The target was a response regulatory domain-containing protein from Pedobacter antarcticus: MKSTTTLNIVIVDDNLIYQRIISYSLKQNSYNILFQAENGQDCLDQLRQSVVLPHLIILDLDMPVMNGYDTAIHLKASWPAIKIIAYSSTEDPKAFQKIMANGADHFVSKGNDIQELIRKIAQLIIPEVNENIQNGWRKV

The starting binder was a 116-residue nanobody (VHH): QVQLQESGGGLVQAGGSLRLSCVASGRTVSSDIMVWFRQAPGKERKFVAAIEGSRTAYAESVKGRFTISRDNAKNTVHLQMNSLKPEDTAVYYCHSLSFAYDEAYWGKGTQVTVSS

A model of the two together, with the target as the first chain:
């Protein structure tokens, strides 16, 4: 029996169309969607009740109740191992600097093709495989 | 299978308006996510707007200027573009996503050129 690690991803976005577009693309790339949340507070509440933790959270910035900036702070305080990709329609460089300072691992624009998000997920989730390929010559 | 045909592009002066249409054939797309993308020469294709049912989403660069809508009786999606700027110059593509059929389709695009 082959051991397979399921990559668990959470989508946090208050816009249901973005949730559906992201969900479609993740399923086409064989990622597992652990849950979806409509704001940062909903995300934190579901994480506190979850038996299984995600590898990655795709995090919108402008949301009601708790925005993505505050959400990132709480995520890094309570679950520092969870990777965060900020996924935002903003072009403001102050927003980029703020979310990266709050602990996001990467920032992807909603203005770009969804395949940019998919590529970034692959790069972020499988760094050991990529490092081993690049460093295979020096494994002694 | 679905075919998407865009129309309504053309040349317009900055500050002007255009209305794009995307007519679908082959099956009803009323349950699909319908998306407008645009691609300027030498640049990546970029998201503009999407509609599913009554829900909409917009790129920040077009909010307040563009409105996506759908006419299910005509199997058509529209993009009303107001207050056009030279940076809106691109080929505009219609795109459909169907969870029900596990299908996605692209139109051939329509050119929009905004002169300063």
């Amino acid at each position: 029996m082959k051991s397979t690690t399921t990559l668990n991803i959470v989508i946090v976005d208050d816009n249901l169309i973005y949730q559906r577009i992201i969900s479609y693309s993740l399923k086409q790339n064989s990622y597992n969607i652990l849950f979806q949340a409509e704001n940062g507070q909903d995300c934190l509440d579901q994480l506190r009740q979850s038996v299984v933790l995600p590898h990655l959270i795709i995090l919108d910035l402008d949301m009601p109740v708790m925005n993505g900036y505050d959400t990132a702070i709480h995520l890094k305080a309570s679950w520092p191992a969870i990777k965060i990709i900020a996924y935002s329609s903003t072009e403001d460089p102050k927003a980029f600097q703020k979310i990266m300072a709050n602990g996001a691992d990467h920032f992807v624009s909603k203005g770009n093709d969804i395949q940019e998000l998919i590529r970034k997920i692959a790069q972020l989730i499988i760094p050991e495989v990529n490092e081993n390929i690049q460093n295979g010559w020096r494994k002694v | 299978q679905v075919q998407l045909q865009e129309s309504g592009g053309g040349l317009v002066q900055a500050g002007g308006s255009l209305r794009l249409s995307c007519v679908a054939s082959g099956r009803t797309v009323s349950s699909d996510i319908m998306v407008w993308f645009r691609q300027a020469p030498g640049k990546e294709r970029k998201f503009v707007a999407a509609i599913e049912g009554s829900r909409t989403a917009y790129a920040e660069s077009v909010k307040g200027r563009f409105t996506i809508s759908r006419d299910n009786a005509k199997n058509t999606v529209h993009l009303q573009m107001n207050s056009l700027k030279p940076e809106d110059t691109a080929v505009y593509y219609c795109h459909s996503l169907s969870f029900a059929y596990d299908e996605a389709y692209w139109g051939k695009g329509t050119q929009v050129t905004v002169s300063s």

The site centered on a helical stretch of the target, where Leu16, Ile17, Tyr18, Ile21 and Tyr24 offered nonpolar surface around the positively charged Arg20. The nanobody covered this stretch with its three complementarity-determining regions (CDRs), while its framework hydrogen-bonded to a target loop at Gly111 and Asn112. Residues are numbered sequentially along each chain, not by an antibody scheme.

Nothing here was measured experimentally; all structures and binding effects are computational predictions. Each mutant was made from and compared with the best design so far, called the reference.

## Mutant 1: E52D

Glu52, in CDR2, lay against target Ile17 and formed a salt bridge with target Arg20. Shortening it to aspartate was computed to be strongly unfavorable, and the starting design remained the reference. The mutant could not be placed reliably on the target. Aspartate keeps the charge but has one methylene less, a loss of reach that this particular interface may have been unable to absorb.

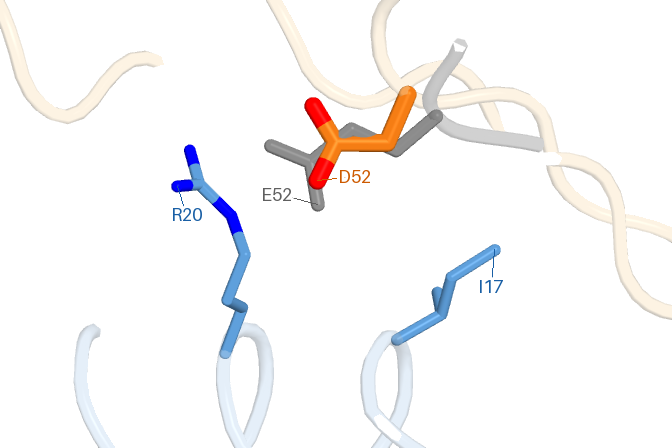
E52D beside target Ile17 and Arg20, with the old side chain in gray, the new one in orange and target residues in blue. These views use one predicted model apiece and draw its polar contacts as dashes; only those that persist from model to model count as bonds in the text.

## Mutant 2: L97I/F99Y/A104D

In CDR3, Leu97 rested on target Tyr24, Phe99 covered target Arg20, Ser23 and Tyr24, and Ala104 only grazed that tyrosine. The triple mutant was predicted to bind better and became the reference.

Ile97 kept the contact with target Tyr24. Tyr99 still covered target Arg20 and Tyr24 and now hydrogen-bonded to Ser23. Asp104 pressed against target Tyr24 and engaged it through both backbone and side-chain hydrogen bonds. Fuller use of this tyrosine, which offers a ring for packing and a hydroxyl for bonding, plausibly helped, although the three mutations were not separated here.

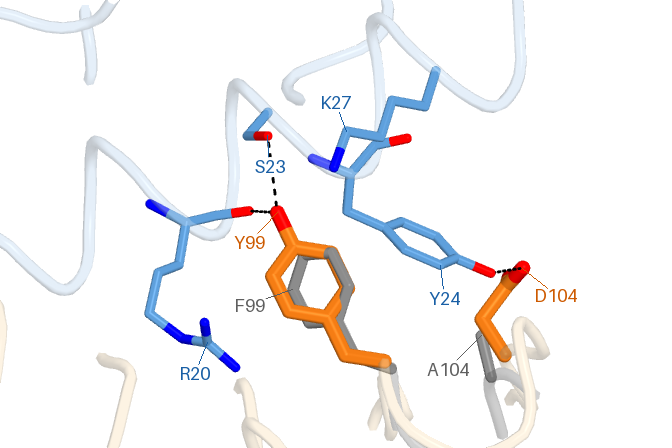
F99Y and A104D with target Arg20, Ser23, Tyr24 and Lys27.

## Mutant 3: R55K

Arg55, in CDR2, leaned on target Leu16. With lysine in its place, predicted affinity was lower, and the mutation was dropped. Lys55 contacted target Ile17 instead. Since both side chains are positive, the difference probably lay in shape: the longer arginine, with its flat guanidinium group, may cover the leucine better.

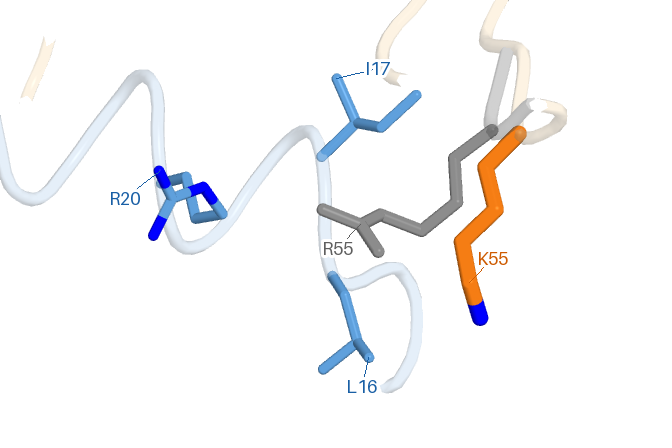
R55K with target Leu16, Ile17 and Arg20.

## Mutant 4: E52D

The aspartate mutation recurred in the reference with the altered CDR3, where Glu52 touched target Ile17 and Arg20 and paired with the arginine's charge. Predicted affinity was essentially unchanged, so the reference kept glutamate.

Asp52 preserved the packing and the salt bridge, and binder Ile97 gained a contact with target Ile21. The contrast with mutant 1 suggests that a better-anchored CDR3 allowed the interface to accommodate the shorter acid.

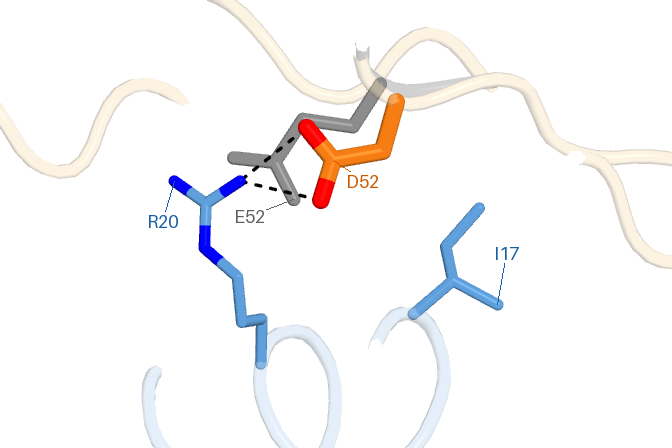
E52D in the mutant 2 background, with target Ile17 and Arg20.

## Mutant 5: T56M

Thr56, in CDR2, made only glancing contact with target Asn15 and Ile17. Methionine was computed to be neutral and was not adopted. It remained just as peripheral, so its additional nonpolar surface presumably found little to bury against.

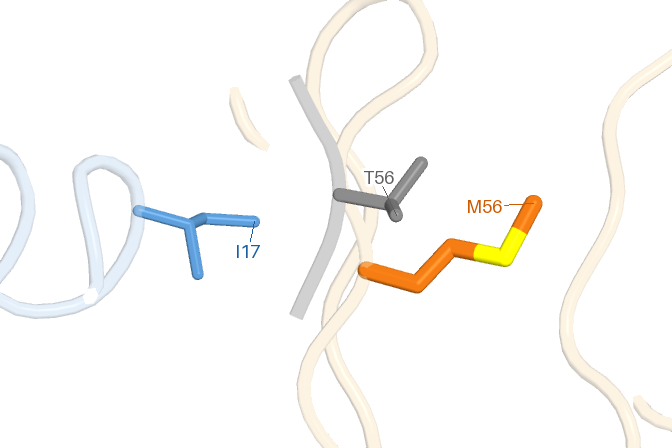
T56M near target Ile17.

## Mutant 6: Y99F

Binder Tyr99 lay across target Arg20 and Tyr24 and hydrogen-bonded to Ser23. Without the hydroxyl, the nanobody was predicted to bind about equally well, and the reference stood. Phe99 retained the packing but lost the hydrogen bond. That bond apparently contributed little, as is common when water can satisfy the same groups.

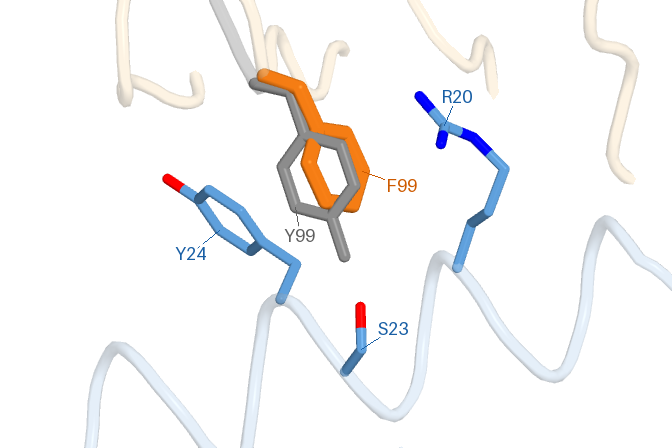
Y99F with target Arg20, Ser23 and Tyr24.

## Mutant 7: S98D/Y99S/D104T

All three CDR3 positions bordered target Tyr24. Ser98 brushed it, Asp104 packed and hydrogen-bonded with it, and Tyr99 covered it while also engaging target Arg20 and Ser23. Predicted affinity was much lower, and the mutant was discarded.

No dependable binding geometry emerged. Serine at 99 is too small to replace a ring's packing, and threonine at 104 lacks the carboxylate; either loss, or the new charge at 98, could have been responsible.

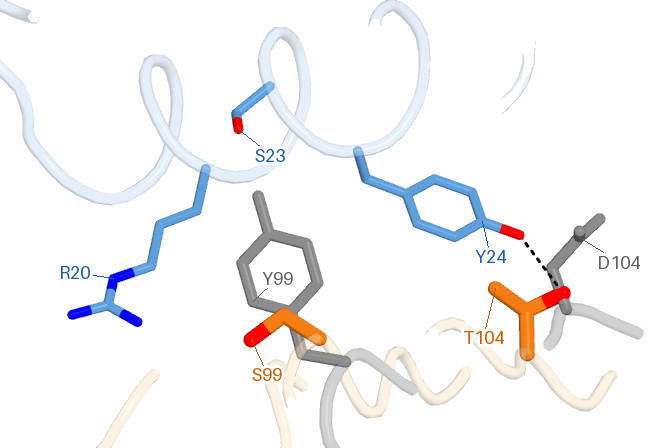
Y99S and D104T with target Arg20, Ser23 and Tyr24.

## Mutant 8: A50I/I51F/R55I

Within CDR2, Ala50 sat against target Ile17, Ile51 scarcely reached it, and Arg55 contacted target Leu16. The combination was computed to be highly unfavorable and was not retained. Its orientation on the target was uncertain. Added bulk at 50 and 51 may have crowded the interface or distorted the loop, and replacing Arg55 had already carried a predicted cost in mutant 3.

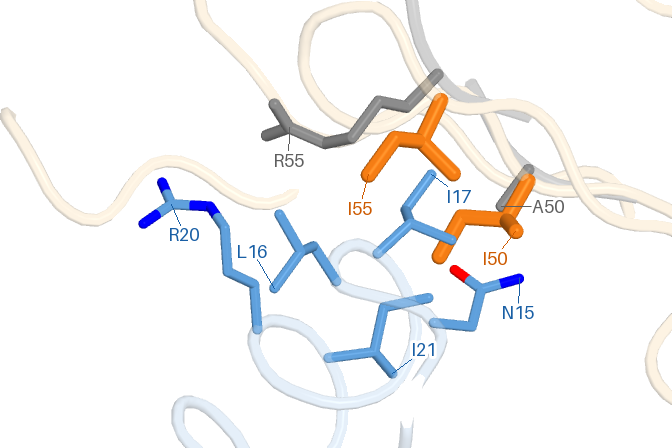
R55I and A50I, laid onto the reference pose, with target Asn15, Leu16, Ile17, Arg20 and Ile21.

## Mutant 9: I33L/E52G/E103H

Ile33, in CDR1, fitted against target Ile17, Arg20 and Ile21. Binder Glu52 touched the first two and supplied the salt bridge, while Glu103 in CDR3 made a backbone hydrogen bond with target Tyr24. The mutant was predicted to bind far worse, leaving the reference in place.

The modelled complex was too uncertain to assign contacts. Glycine at 52 removed the acidic partner of target Arg20, a likely cost, though the other mutations may have added to it.

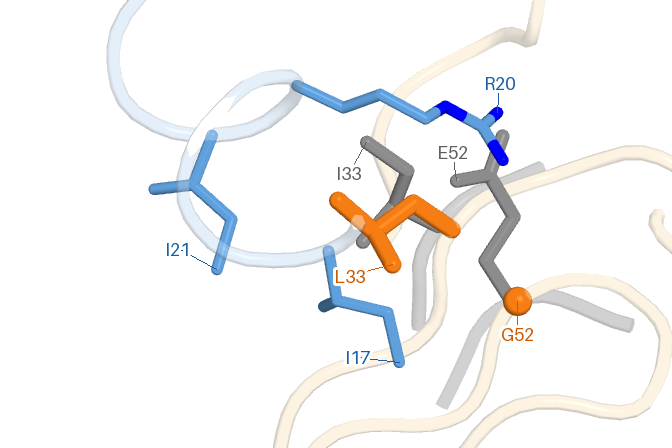
I33L and E52G with target Ile17, Arg20 and Ile21.

## Mutant 10: E52Q

Binder Glu52, packed against target Ile17 and ion-paired with Arg20, was replaced by its neutral amide counterpart. This single mutation lowered predicted affinity sharply and was rejected.

Gln52 still touched target Arg20 and hydrogen-bonded to it, but the salt bridge and the Ile17 contact were gone. In the same background, the shorter aspartate had been tolerated. Charge therefore appeared to matter more than length here.

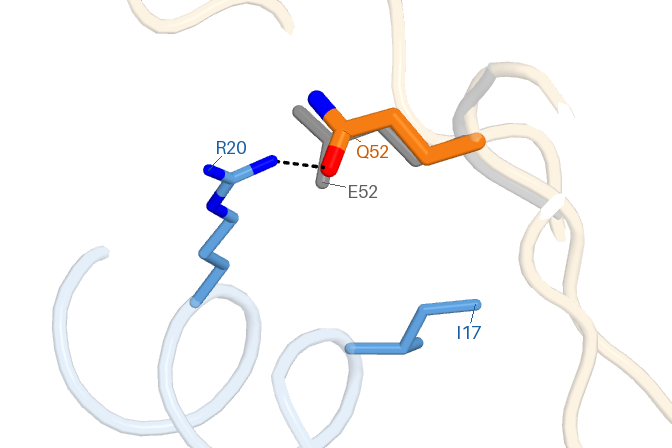
E52Q with target Ile17 and Arg20.

## Mutant 11: A57V

The methyl group of Ala57, in CDR2, met target Tyr18. Valine was computed to be favorable, and this mutant became the reference.

Val57 reached both Ile17 and Tyr18 of the target, while framework Phe47 gave up its own contact with that tyrosine. The branched side chain probably filled space over this hydrophobic patch well enough to outweigh the loss.

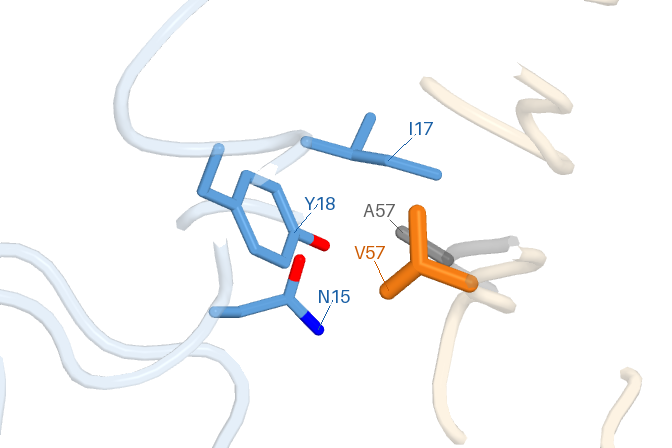
A57V with target Asn15, Ile17 and Tyr18.

## Mutant 12: V35S/E52D/Y99L

Val35, in CDR1, lay at the margin of target Ile21, and Glu52 held its contacts with target Ile17 and Arg20. Binder Tyr99 covered target Arg20 and Tyr24, hydrogen-bonding to their backbone and to Ser23. Predicted affinity was higher, and all three mutations passed into the reference.

Ser35 had no persistent target contact. Asp52 kept the salt bridge and the packing against target Ile17, and Leu99 covered target Arg20 and Tyr24 without hydrogen bonds. Binder Glu103 also lost its backbone bond to target Tyr24. These contacts do not explain the gain, and no single mutation can be credited, but position 99 evidently did not require an aromatic ring.

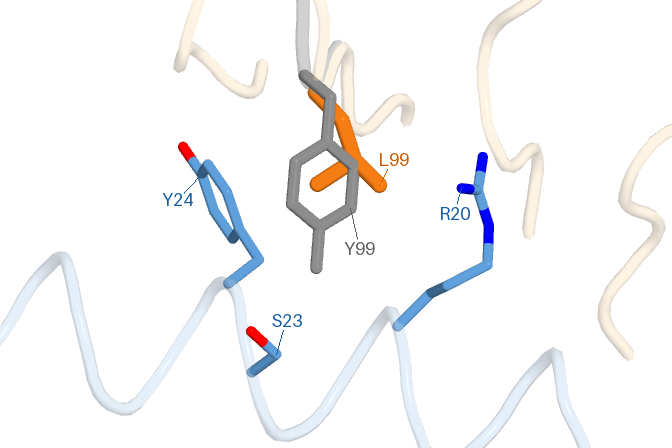
Y99L with target Arg20, Ser23 and Tyr24.

## Mutant 13: I33V/L99H/D104Y

Binder Ile33 contacted target Arg20 and Ile21, Leu99 spanned target Arg20 and Tyr24, and Asp104 was hydrogen-bonded to that tyrosine. Together, the replacements were computed to be very unfavorable, and none was kept.

No convincing bound arrangement was found. Less packing at 33, a more polar group at 99 and a bulky ring in place of the acid at 104 were all possible causes.

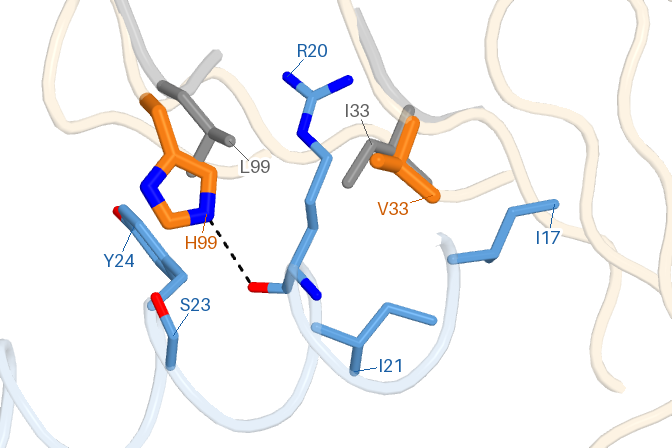
I33V and L99H with target Ile17, Arg20, Ile21, Ser23 and Tyr24.

## Mutant 14: V57L/I97L/L99I

These mutations exchanged one aliphatic side chain for another. Val57 had touched target Ile17 and Tyr18, Ile97 target Ile21 and Tyr24, and Leu99 target Arg20 and Tyr24. The mutant was predicted to bind much worse and was set aside.

Leu57 and Ile99 kept the same partners, but Leu97 no longer reached target Ile21. Binder Asp104 lost its hydrogen bonds to target Tyr24, which bonded to binder Asp102 instead, and a salt bridge between framework Arg45 and target Asp113 disappeared. Small changes in size and branching may thus have shifted the nanobody enough to disturb polar contacts elsewhere.

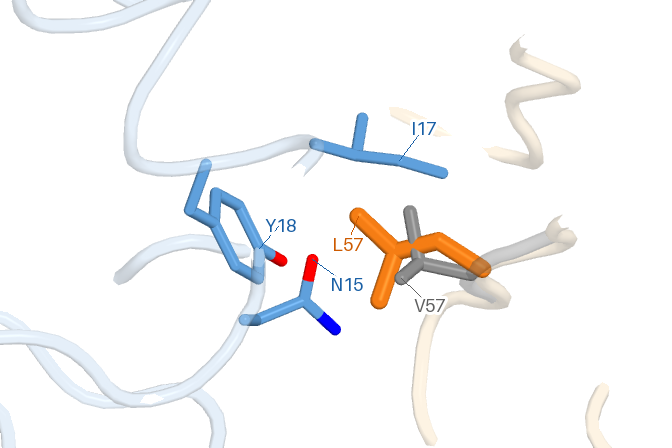
V57L with target Asn15, Ile17 and Tyr18.

## Mutant 15: D52Q/V57P/I97T

Binder Asp52 paired with target Arg20, Val57 covered target Ile17 and Tyr18, and Ile97 bridged target Ile21 and Tyr24. Predicted affinity was far lower, so the reference was unchanged.

The new contacts could not be established. Losing the charge at 52 probably hurt, as in mutant 10. Proline at 57 may also have strained the backbone, and threonine at 97 offered less nonpolar surface.

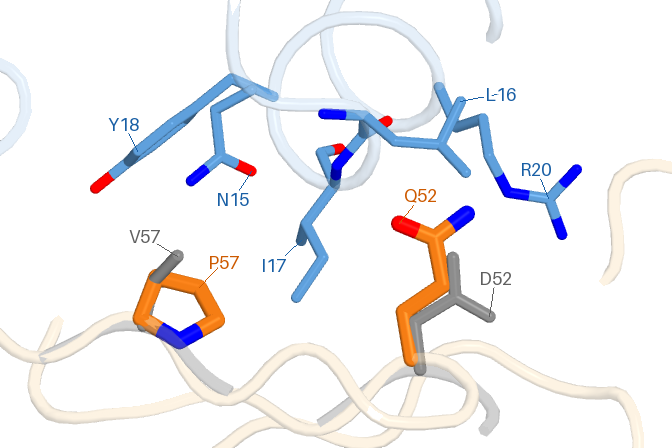
V57P and D52Q, laid onto the reference pose, with target Asn15, Leu16, Ile17, Tyr18 and Arg20.

## Mutant 16: T28S/V29T/D102G

Thr28 and Val29, in CDR1, had no lasting contact with the target, whereas Asp102 in CDR3 hydrogen-bonded to target Gln28. The computed effect was negligible, and the mutations were not carried forward. Ser28 and Thr29 stayed off the interface. Gly102 bonded to target Gln28 through its backbone, which may explain why the side chain was dispensable.

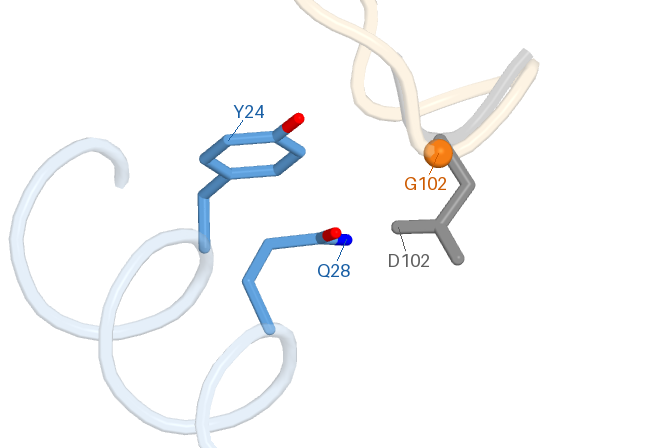
D102G with target Tyr24 and Gln28.

## Mutant 17: Y101L

Tyr101 belonged to CDR3 but did not consistently engage the target. The leucine mutant was predicted to bind about as well as the reference, which was retained. Leu101 likewise found no partner, consistent with a position that contributed little to recognition.

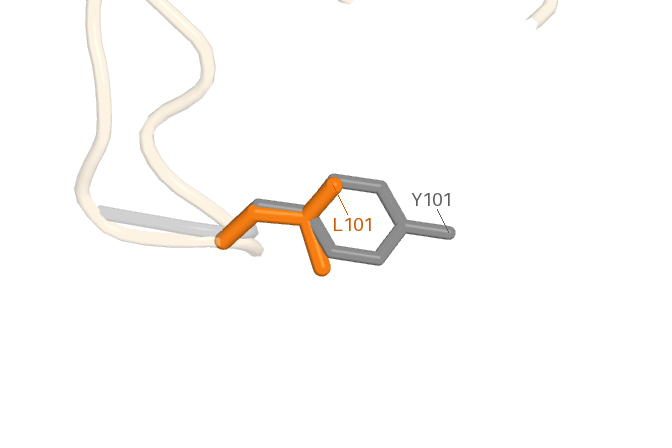
Y101L, with no target residue close enough to be drawn.

## Mutant 18: S31I/T56V/L99F

Ser31 in CDR1 skimmed target Arg20, Thr56 in CDR2 lightly touched target Ile17, and Leu99 rested on target Arg20 and Tyr24. Predicted affinity hardly moved, and the reference stood.

Ile31 made no stable contact, Val56 remained marginal, and Phe99 covered the same target residues as leucine. The result fitted the earlier signs that position 56 was permissive and that several large side chains could serve at 99.

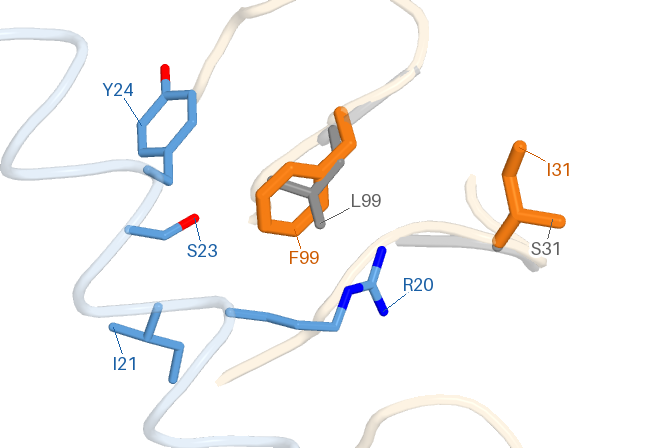
L99F and S31I with target Arg20, Ile21, Ser23 and Tyr24.

## The resulting interface

The best design was mutant 12, which differed from the start by V35S/E52D/A57V/L97I/F99L/A104D: QVQLQESGGGLVQAGGSLRLSCVASGRTVSSDIMSWFRQAPGKERKFVAAIDGSRTVYAESVKGRFTISRDNAKNTVHLQMNSLKPEDTAVYYCHSISLAYDEDYWGKGTQVTVSS

It was predicted to bind far better than the starting nanobody, and its interface was modelled with confidence.

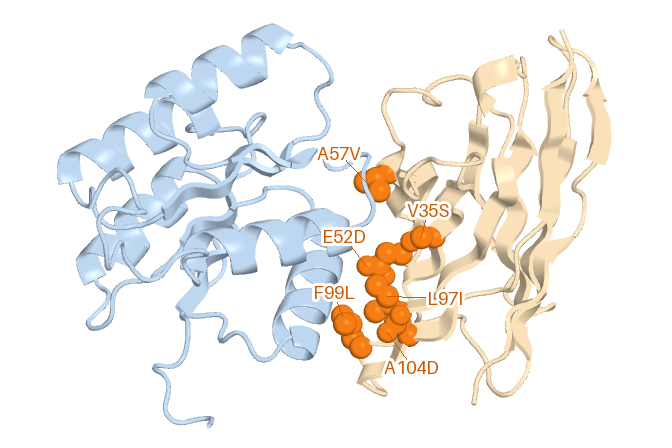
The whole final complex, with the target in pale blue, the binder in pale orange and the side chains that differ from the start as orange spheres.

The predictions favored a binder that combined close hydrophobic packing on the target helix with an acid facing target Arg20. At binder position 52, glutamate served, as did aspartate once CDR3 had changed. Around it, the preferred arrangement placed Val57 over target Ile17 and Tyr18, Arg55 along target Leu16 and Ile17, and Ile33 against target Arg20 and Ile21.

Target Tyr24 was best surrounded by CDR3, with Ile97, a hydrogen-bonding Asp104, and leucine, phenylalanine or tyrosine at 99. The framework, which was never mutated, held the target loop: binder Phe47 met Gly111, Lys46 met Asn112, and Phe37 and Arg45 met Asp113. Binder positions 28, 29, 31, 56, 101 and 102 tolerated the replacements tried, without predicted gain.

The clearest changes to avoid, according to the predictions, were neutralizing position 52 and replacing Arg55 with lysine. Evidence from combined mutations also argued, less specifically, against added bulk at 50 and 51, serine or histidine at 99, loss of Asp104, and reshaping Ile33, Val57 or Ile97, even by exchanges that look conservative.